# Tuning a helical minibinder against a translation initiation inhibitor

The starting design was an 85-residue minibinder, modelled with its second and third helices lying against its target, a translation initiation inhibitor.

Target sequence: MKREIIRVEPLSNWLERFKAPTSVVTRHGDTIYVSGLPPFDPVTGEVVHAPLERQTELVLEQLKLCVETAGSSLDNMLKCNVYCTSVEQFATVNAIYARYFPKDPLARIFVCVPAWPGHFDIEIDCIAAV

Starting binder sequence: SKKIRKELKKEFDKEYKKLRKVAKKNGVEDKFEEYWGLYEKEFKKILKDPEFTDEIVEKAMKRYLRNARYQIKDETKKKKRKKKQ

The predicted pose of the binder on its target:
Amino acid sequence: MKREIIRVEPLSNWLERFKAPTSVVTRHGDTIYVSGLPPFDPVTGEVVHAPLERQTELVLEQLKLCVETAGSSLDNMLKCNVYCTSVEQFATVNAIYARYFPKDPLARIFVCVPAWPGHFDIEIDCIAAV
Amino acid sequence: SKKIRKELKKEFDKEYKKLRKVAKKNGVEDKFEEYWGLYEKEFKKILKDPEFTDEIVEKAMKRYLRNARYQIKDETKKKKRKKKQ
Repeated sequence: MKREIIRVEPLSNWLERFKAPTSVVTRHGDTIYVSGLPPFDPVTGEVVHAPLERQTELVLEQLKLCVETAGSSLDNMLKCNVYCTSVEQFATVNAIYARYFPKDPLARIFVCVPAWPGHFDIEIDCIAAV
Repeated sequence: SKKIRKELKKEFDKEYKKLRKVAKKNGVEDKFEEYWGLYEKEFKKILKDPEFTDEIVEKAMKRYLRNARYQIKDETKKKKRKKKQ
């Protein structure tokens, strides 16, 4: 069985601007894999430069859209990887993240990375079940 | 150190004055002030926290300033686009 490519508009179209060799969502059997994406402005599709709270909300809403488009939901997510740029960001990210996963939180790691080319501060990827 | 934290706060406040003038000239002061309030709130918290090194606090300040500069540019572009429509 080959992996299935699932486009999630408008995110798939916006991601193509980077010309990266990346699909927004892939599926194999009952498992969905969602790429980490920059926080996109939902009106313009440009990478947003905003306070961390707003970036975090945007990437979590994008993640929700991806899993729902693929036939899953927030409740069927299994694992998230959270990537930020510094340790002082942890408290802010956690406060917002907890609003999306208030009960029985999924497996997670939080890692700090130096930067992305687009100069934003957070990405979140995930694995979900259908 | 307290001395370094004071110097960083002075730099942050000095940059606010410069960026506010740019935002006002471009007609995007309201959105700039909204976001700046959030940066300032976070900066005040980390300035007081001894668990963070001075290097972490300085890098965070530089990120706030970078984001504020890009945000002014982004909002100015949005405003010009709307006028042409």

On the binder's helix 2, Y35, L38 and Y39 gathered around a target loop at A50 and P51. The binder's I46, F52, I56 and A60 surrounded target E88. Helix 3 supplied a largely polar face, running from binder R63, beside target E88 and D121, past the target's H119 and H49 to binder K78, beside target D41.

The structures and binding outcomes described here are all predictions, with no experimental measurements behind them. Each mutant was made from the best design so far, called the template, and compared with it.

## 1. R66K

Binder R66, on helix 3, lay against target H119, hydrogen-bonded to its backbone and formed a salt bridge with target D121. Swapping it for lysine left predicted affinity about the same, and the template stayed.

K66 only grazed H119 and lost the salt bridge, while binder R63 settled against D121. Arginine's particular contacts seemed dispensable, at least with a positive charge still in place.

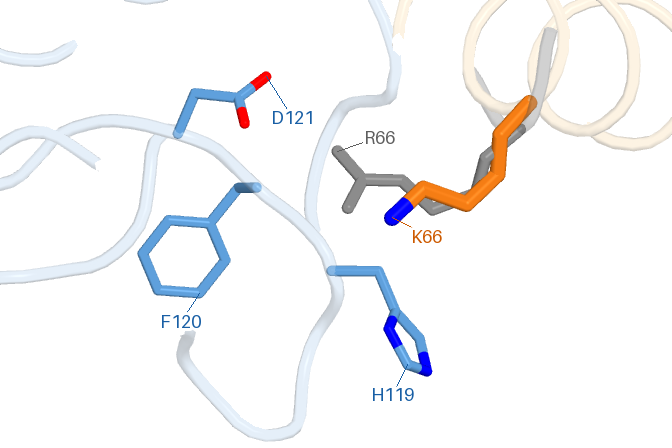
R66K beside target H119, F120 and D121, with the old side chain in gray, the new one in orange and target residues in blue. The close-ups each come from a single predicted structure, whose polar contacts are dashed; the text follows the consensus of the predictions, so the two can differ.

## 2. F52N+N67W

This mutant changed binder F52, a loop residue resting on target V87 and E88, and binder N67, which hydrogen-bonded to target D121 from helix 3. Predicted affinity decreased sharply.

The binder could no longer be placed reliably, so there were no new contacts to inspect. Losing the loop's aromatic ring could have been responsible, as could forcing tryptophan into a polar site.

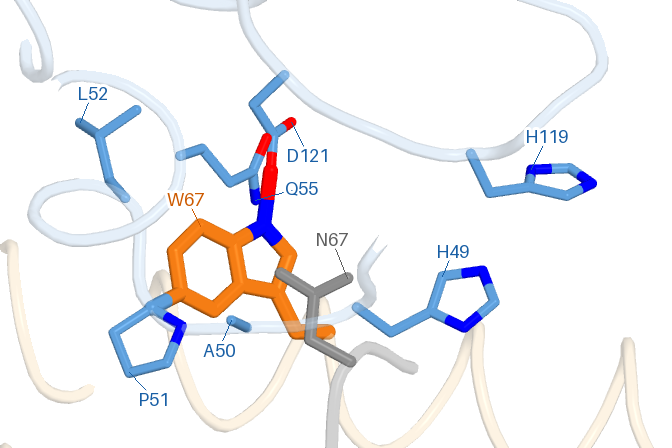
N67W among target H49, A50, P51, L52, Q55, H119 and D121.

## 3. R66Q

Binder R66, the partner of target H119 and D121, next became glutamine. The mutation was computed to be unfavorable.

Q66 made only glancing contact with H119, much as lysine had. Since lysine was tolerated and neutral glutamine was not, the likely difference was charge, which can attract D121 even without a direct salt bridge.

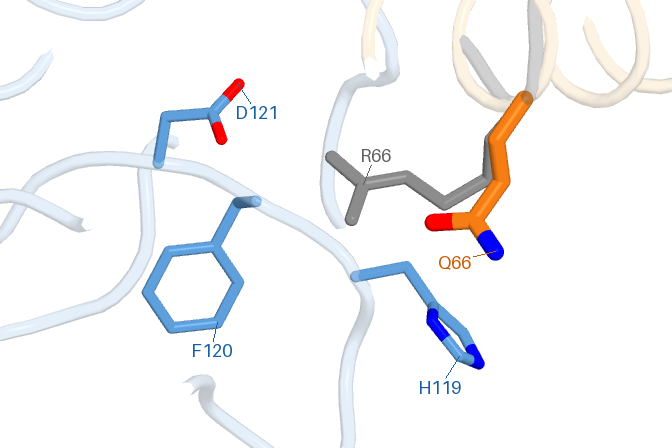
R66Q with target H119, F120 and D121.

## 4. Q71F

On helix 3, binder Q71 just brushed target H49. Putting phenylalanine there caused a large decrease in predicted affinity.

No dependable bound arrangement emerged. One possibility is that a rigid, bulky ring did not fit beside the target loop: a position can contribute little contact and still have limits on what it accepts.

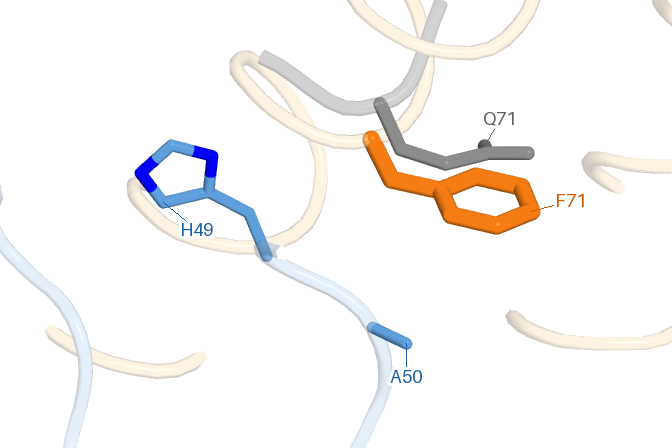
Q71F next to target H49 and A50.

## 5. Y35F

Binder Y35, on helix 2, leaned against target A50, P51 and R54, and phenylalanine removed only its hydroxyl group. This was computed to be strongly unfavorable.

The mutant had no trustworthy pose. The hydroxyl may have served a polar role, but it had shown no hydrogen bond to the target, and the contacts did not explain so large a loss.

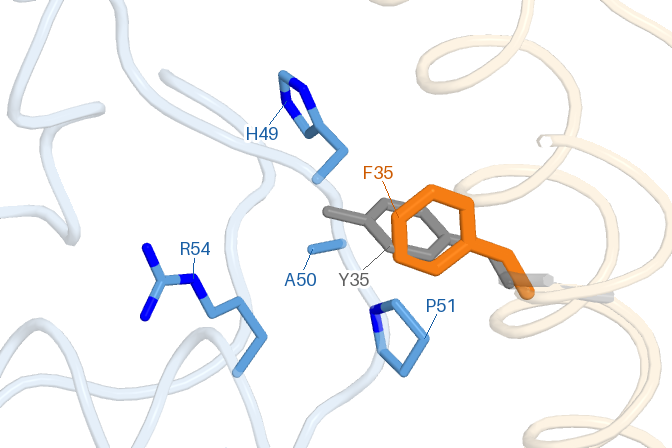
Y35F alongside target H49, A50, P51 and R54.

## 6. Q71S

Binder Q71, at the fringe of target H49, was changed to serine. Predicted affinity increased, and this mutant became the template.

S71 also hardly reached H49. Elsewhere, binder Y39 lost contact with target A50, and binder E42 came near the similarly charged target E53, neither of which explained a gain. Taken with the phenylalanine result, the outcome suggested that a small side chain suited this position.

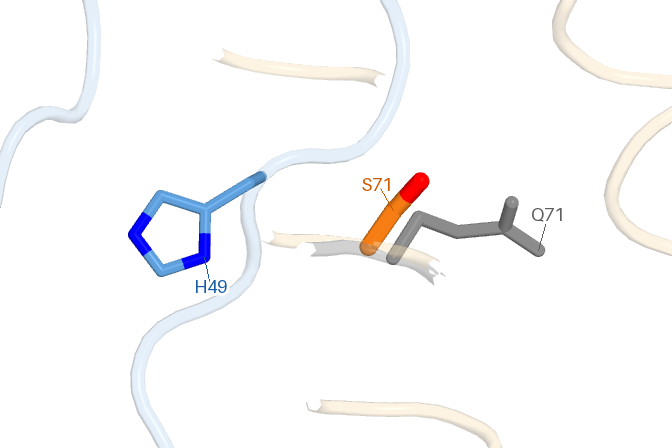
Q71S and target H49.

## 7. N67H

In the new template, binder N67 touched target H49 and hydrogen-bonded to target D121. With histidine in its place, predicted affinity was essentially unchanged, so the mutation was not kept.

H67 preserved the bond to D121 but not the H49 contact. Binder Y39 regained target A50, and the close approach of like charges shifted from binder E42 and target E53 to binder D74 and target E46. Histidine probably passed because it could donate a hydrogen bond as asparagine did.

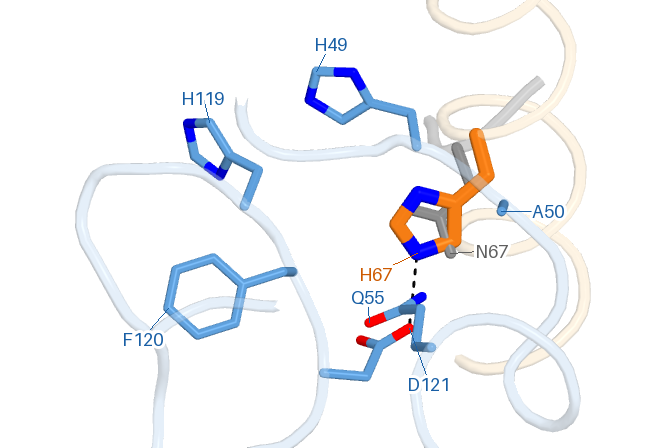
N67H amid target H49, A50, Q55, H119, F120 and D121.

## 8. R66K+Y70L

Two neighbors on helix 3 changed together: R66, which engaged target H119 and D121, and Y70, which lay against target H49 and H119 and hydrogen-bonded to the latter. The pair was computed to be favorable and was carried forward.

K66 touched and hydrogen-bonded to H119, while L70 contacted only H49. Binder Y39 recovered target A50, binder E42 moved away from target E53, and binder E75 approached the like-charged target D41. Because R66K alone had been neutral in the starting design, leucine was the likelier contributor, perhaps fitting more easily beside the histidines, though it was not tested alone.

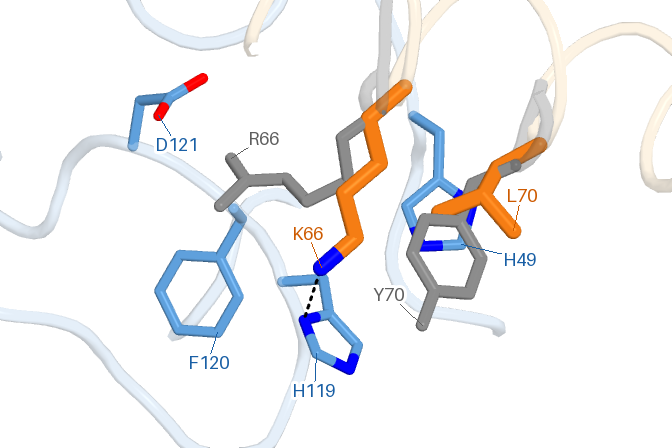
Y70L and R66K with target H49, H119, F120 and D121.

## 9. Y35F+K78N

Binder Y35 now rested on target A50 and P51, while binder K78, far along helix 3, formed a salt bridge with target D41 and touched T44. Changing them to phenylalanine and asparagine decreased predicted affinity.

F35 kept the ring's contacts, but N78 lost the salt bridge and scarcely reached T44. Binder E75 also drew away from D41. The missing charge pair was a plausible cost, but Y35F had been unfavorable by itself, so the loss could not be pinned on K78N.

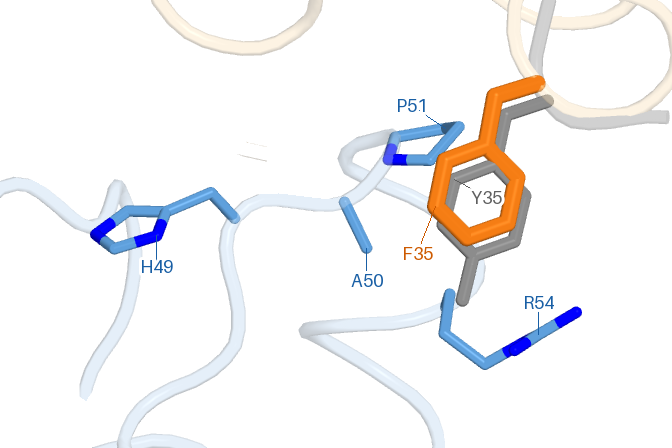
Y35F near target H49, A50, P51 and R54.

## 10. I46T

Binder I46, on helix 2, was part of the group surrounding target E88. Its replacement by threonine was computed to be unfavorable.

T46 still touched E88, and binder E75 moved off target D41, so the contacts offered no clear explanation. A smaller, more polar side chain may have covered the glutamate's nonpolar stem less well, or loosened the binder's own packing.

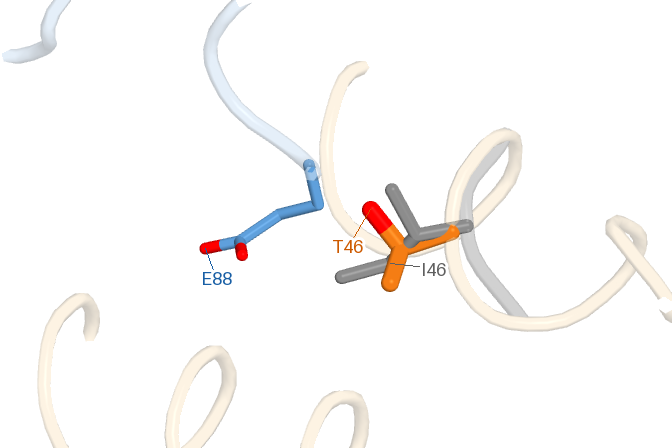
I46T beside target E88.

## 11. E34I+E42P

Both mutations removed glutamates from helix 2: E34 had a salt bridge with target R54, and E42 a hydrogen bond to target T92. Predicted affinity decreased steeply.

The modelled binder found no convincing position. Proline lacks the backbone hydrogen that a helix relies on and may have distorted helix 2, although the loss of the charge facing R54 could also have mattered.

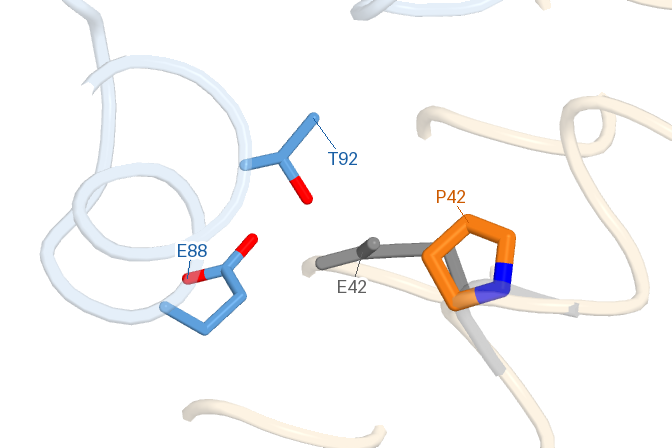
E42P, with the mutant laid onto the template's pose, near target E88 and T92.

## 12. E42R

Here binder E42, the hydrogen-bond partner of target T92, had its charge reversed. Predicted affinity held roughly steady, and the template was retained.

R42 lay against target T92 and E53 and formed a salt bridge with E53. Binder L38 also reached E53, and binder R63 and Y64 gained hydrogen bonds to target T85 and E88, respectively. In exchange, binder Y39 left target A50, binder I46 left E88, and binder K66 lost its hydrogen bond to target H119. The gains and losses apparently cancelled.

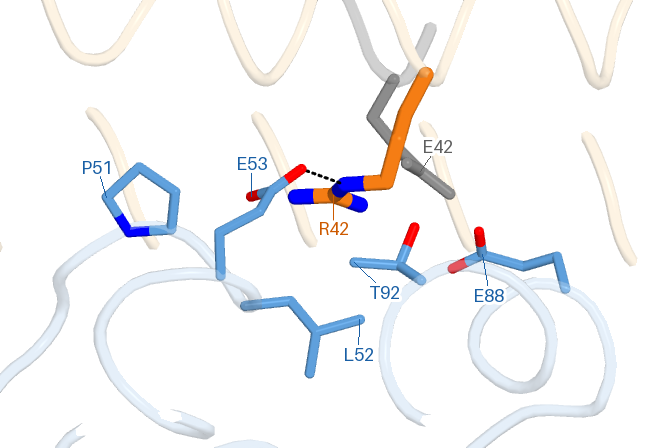
E42R among target P51, L52, E53, E88 and T92.

## 13. Y39W

Binder Y39, on helix 2, sat against target A50 and P51 and was enlarged to tryptophan. Predicted affinity increased, making this mutant the template.

W39 touched the same residues. Its broader ring probably covered them more fully, since alanine and proline offer the kind of nonpolar surface that suits an aromatic face.

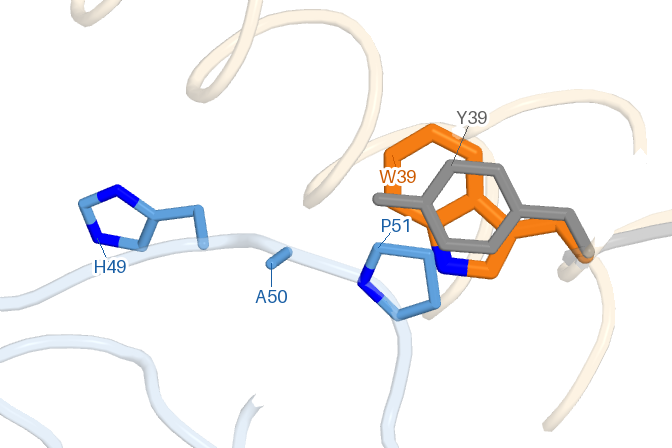
Y39W with target H49, A50 and P51.

## 14. W39Y+L70Y

This mutant restored the original tyrosines in place of binder W39, which covered target A50 and P51, and binder L70, which touched target H49. The combination was computed to be highly unfavorable.

Y39 reached only P51, while Y70 contacted target H49 and H119. Binder K66 gained a bond to the H119 backbone and a salt bridge with target D121. Binder E42 again approached target E53, as binder E75 left target D41. Giving up tryptophan likely explained part of the loss, and its size was consistent with leucine mattering too, despite the added contacts along helix 3.

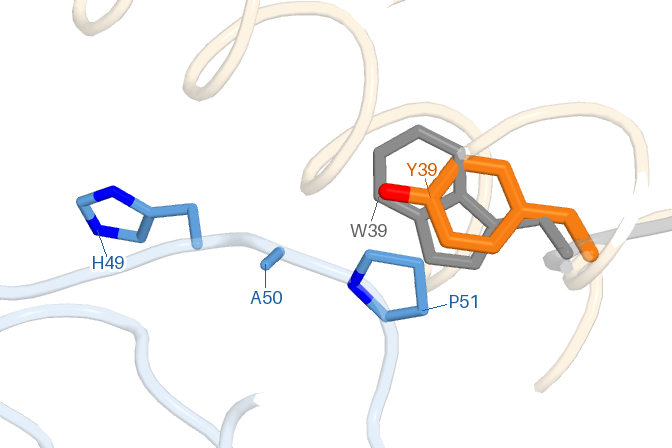
W39Y with target H49, A50 and P51.

## 15. D74T+K77F

On helix 3, binder D74 hydrogen-bonded to target H49, and binder K77 skimmed target E46. Introducing threonine and phenylalanine decreased predicted affinity.

T74 lost the hydrogen bond and only grazed H49, and F77 had no lasting contact with the target. Binder N67 and S71 settled against H49, evidently without making up the difference. The lost bond was a plausible cause, but so was removing a positive charge near target E46.

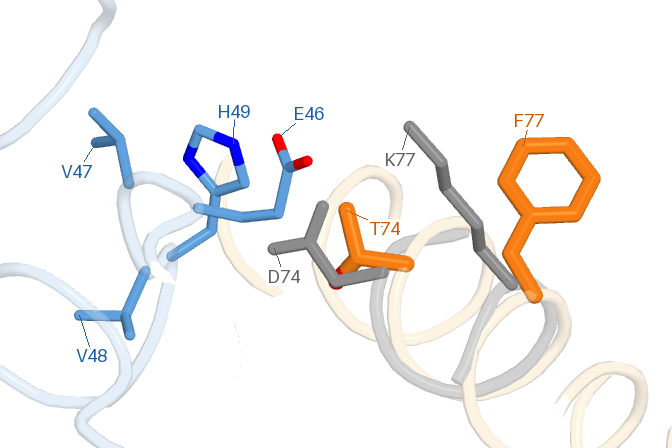
D74T and K77F beside target E46, V47, V48 and H49.

## 16. K66R

Binder K66, which touched and hydrogen-bonded to target H119, was returned to arginine. There was no appreciable change in predicted affinity, and lysine stayed in the template.

R66 lay against H119, bonded to its backbone and recovered the salt bridge with target D121. Either positive residue again seemed sufficient, which strengthened the case that Y70L had driven the gain in mutant 8.

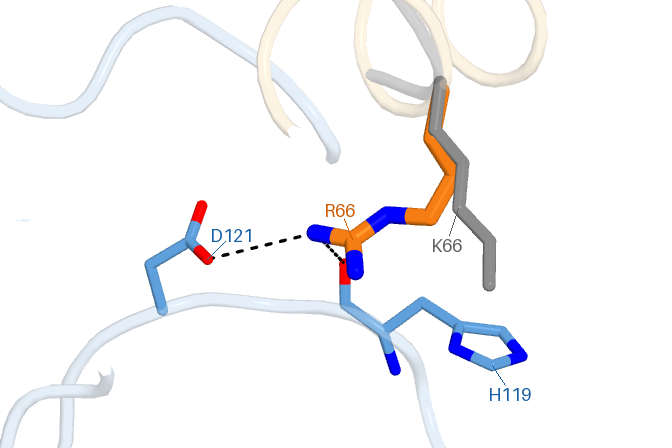
K66R next to target H119 and D121.

## 17. R81K

Near the end of helix 3, binder R81 rested on target T44. Lysine was computed to be about neutral there and was not adopted.

K81 made no persistent contact with the target, suggesting that this peripheral interaction had contributed little.

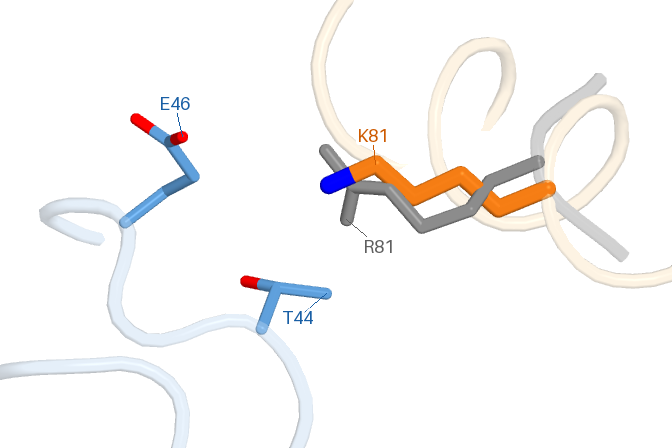
R81K near target T44 and E46.

## 18. R63V+D74G

Binder R63 formed salt bridges with target E88 and D121, and binder D74 hydrogen-bonded to target H49. Replacing them with valine and glycine greatly decreased predicted affinity.

No reliable complex was obtained. Both mutations removed polar contact groups, and both introduced residues less suited to a helix, so either could have undermined helix 3.

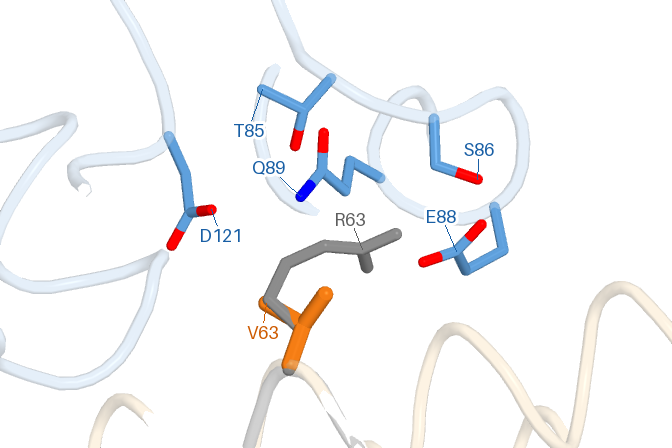
R63V, with the mutant laid onto the template's pose, near target T85, S86, E88, Q89 and D121.

## The final design and what the target wants

The best design was mutant 13, which carried Y39W+R66K+Y70L+Q71S. Its predicted affinity was far higher than the starting design's, and its interface was modelled with confidence.

Final binder sequence: SKKIRKELKKEFDKEYKKLRKVAKKNGVEDKFEEYWGLWEKEFKKILKDPEFTDEIVEKAMKRYLKNARLSIKDETKKKKRKKKQ

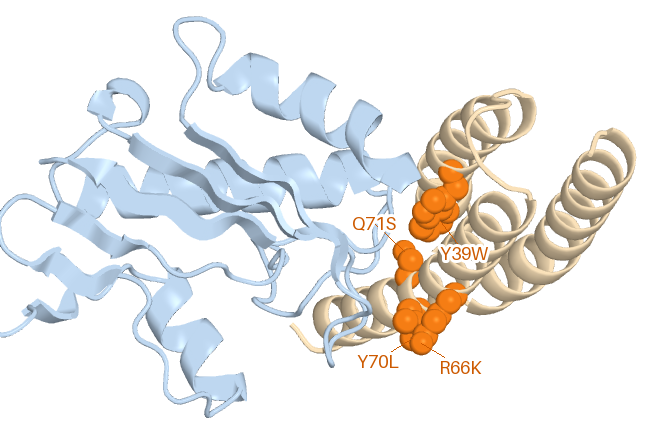
The whole final complex, with the target in pale blue, the binder in pale orange and side chains that differ from the start as orange spheres.

The predictions favored broad nonpolar cover over target A50 and P51, supplied by binder Y35, L38 and W39, with tryptophan preferred to tyrosine at 39 and tyrosine to phenylalanine at 35. Around target E88, the best design kept binder I46, F52, I56 and A60, and isoleucine was preferred to threonine at 46.

Along the binder's helix 3, the predictions favored a positive charge at 66, near target H119 and D121, and accepted asparagine or histidine as the hydrogen-bond donor at 67. Beside target H49, they favored a small serine at 71 and probably leucine at 70. Binder R63, D74 and K78 looked worth keeping for their polar contacts, although each was changed only in a double mutant. Binder positions 42 and 81 allowed some freedom, accepting arginine and lysine, respectively.

The changes the predictions most clearly disfavored were a bulky ring at binder position 71, loss of the hydroxyl at 35 and loss of the charge at 66. Proline or glycine within the contact helices, and the F52N+N67W pair, also looked best avoided, though that evidence came only from combined mutations.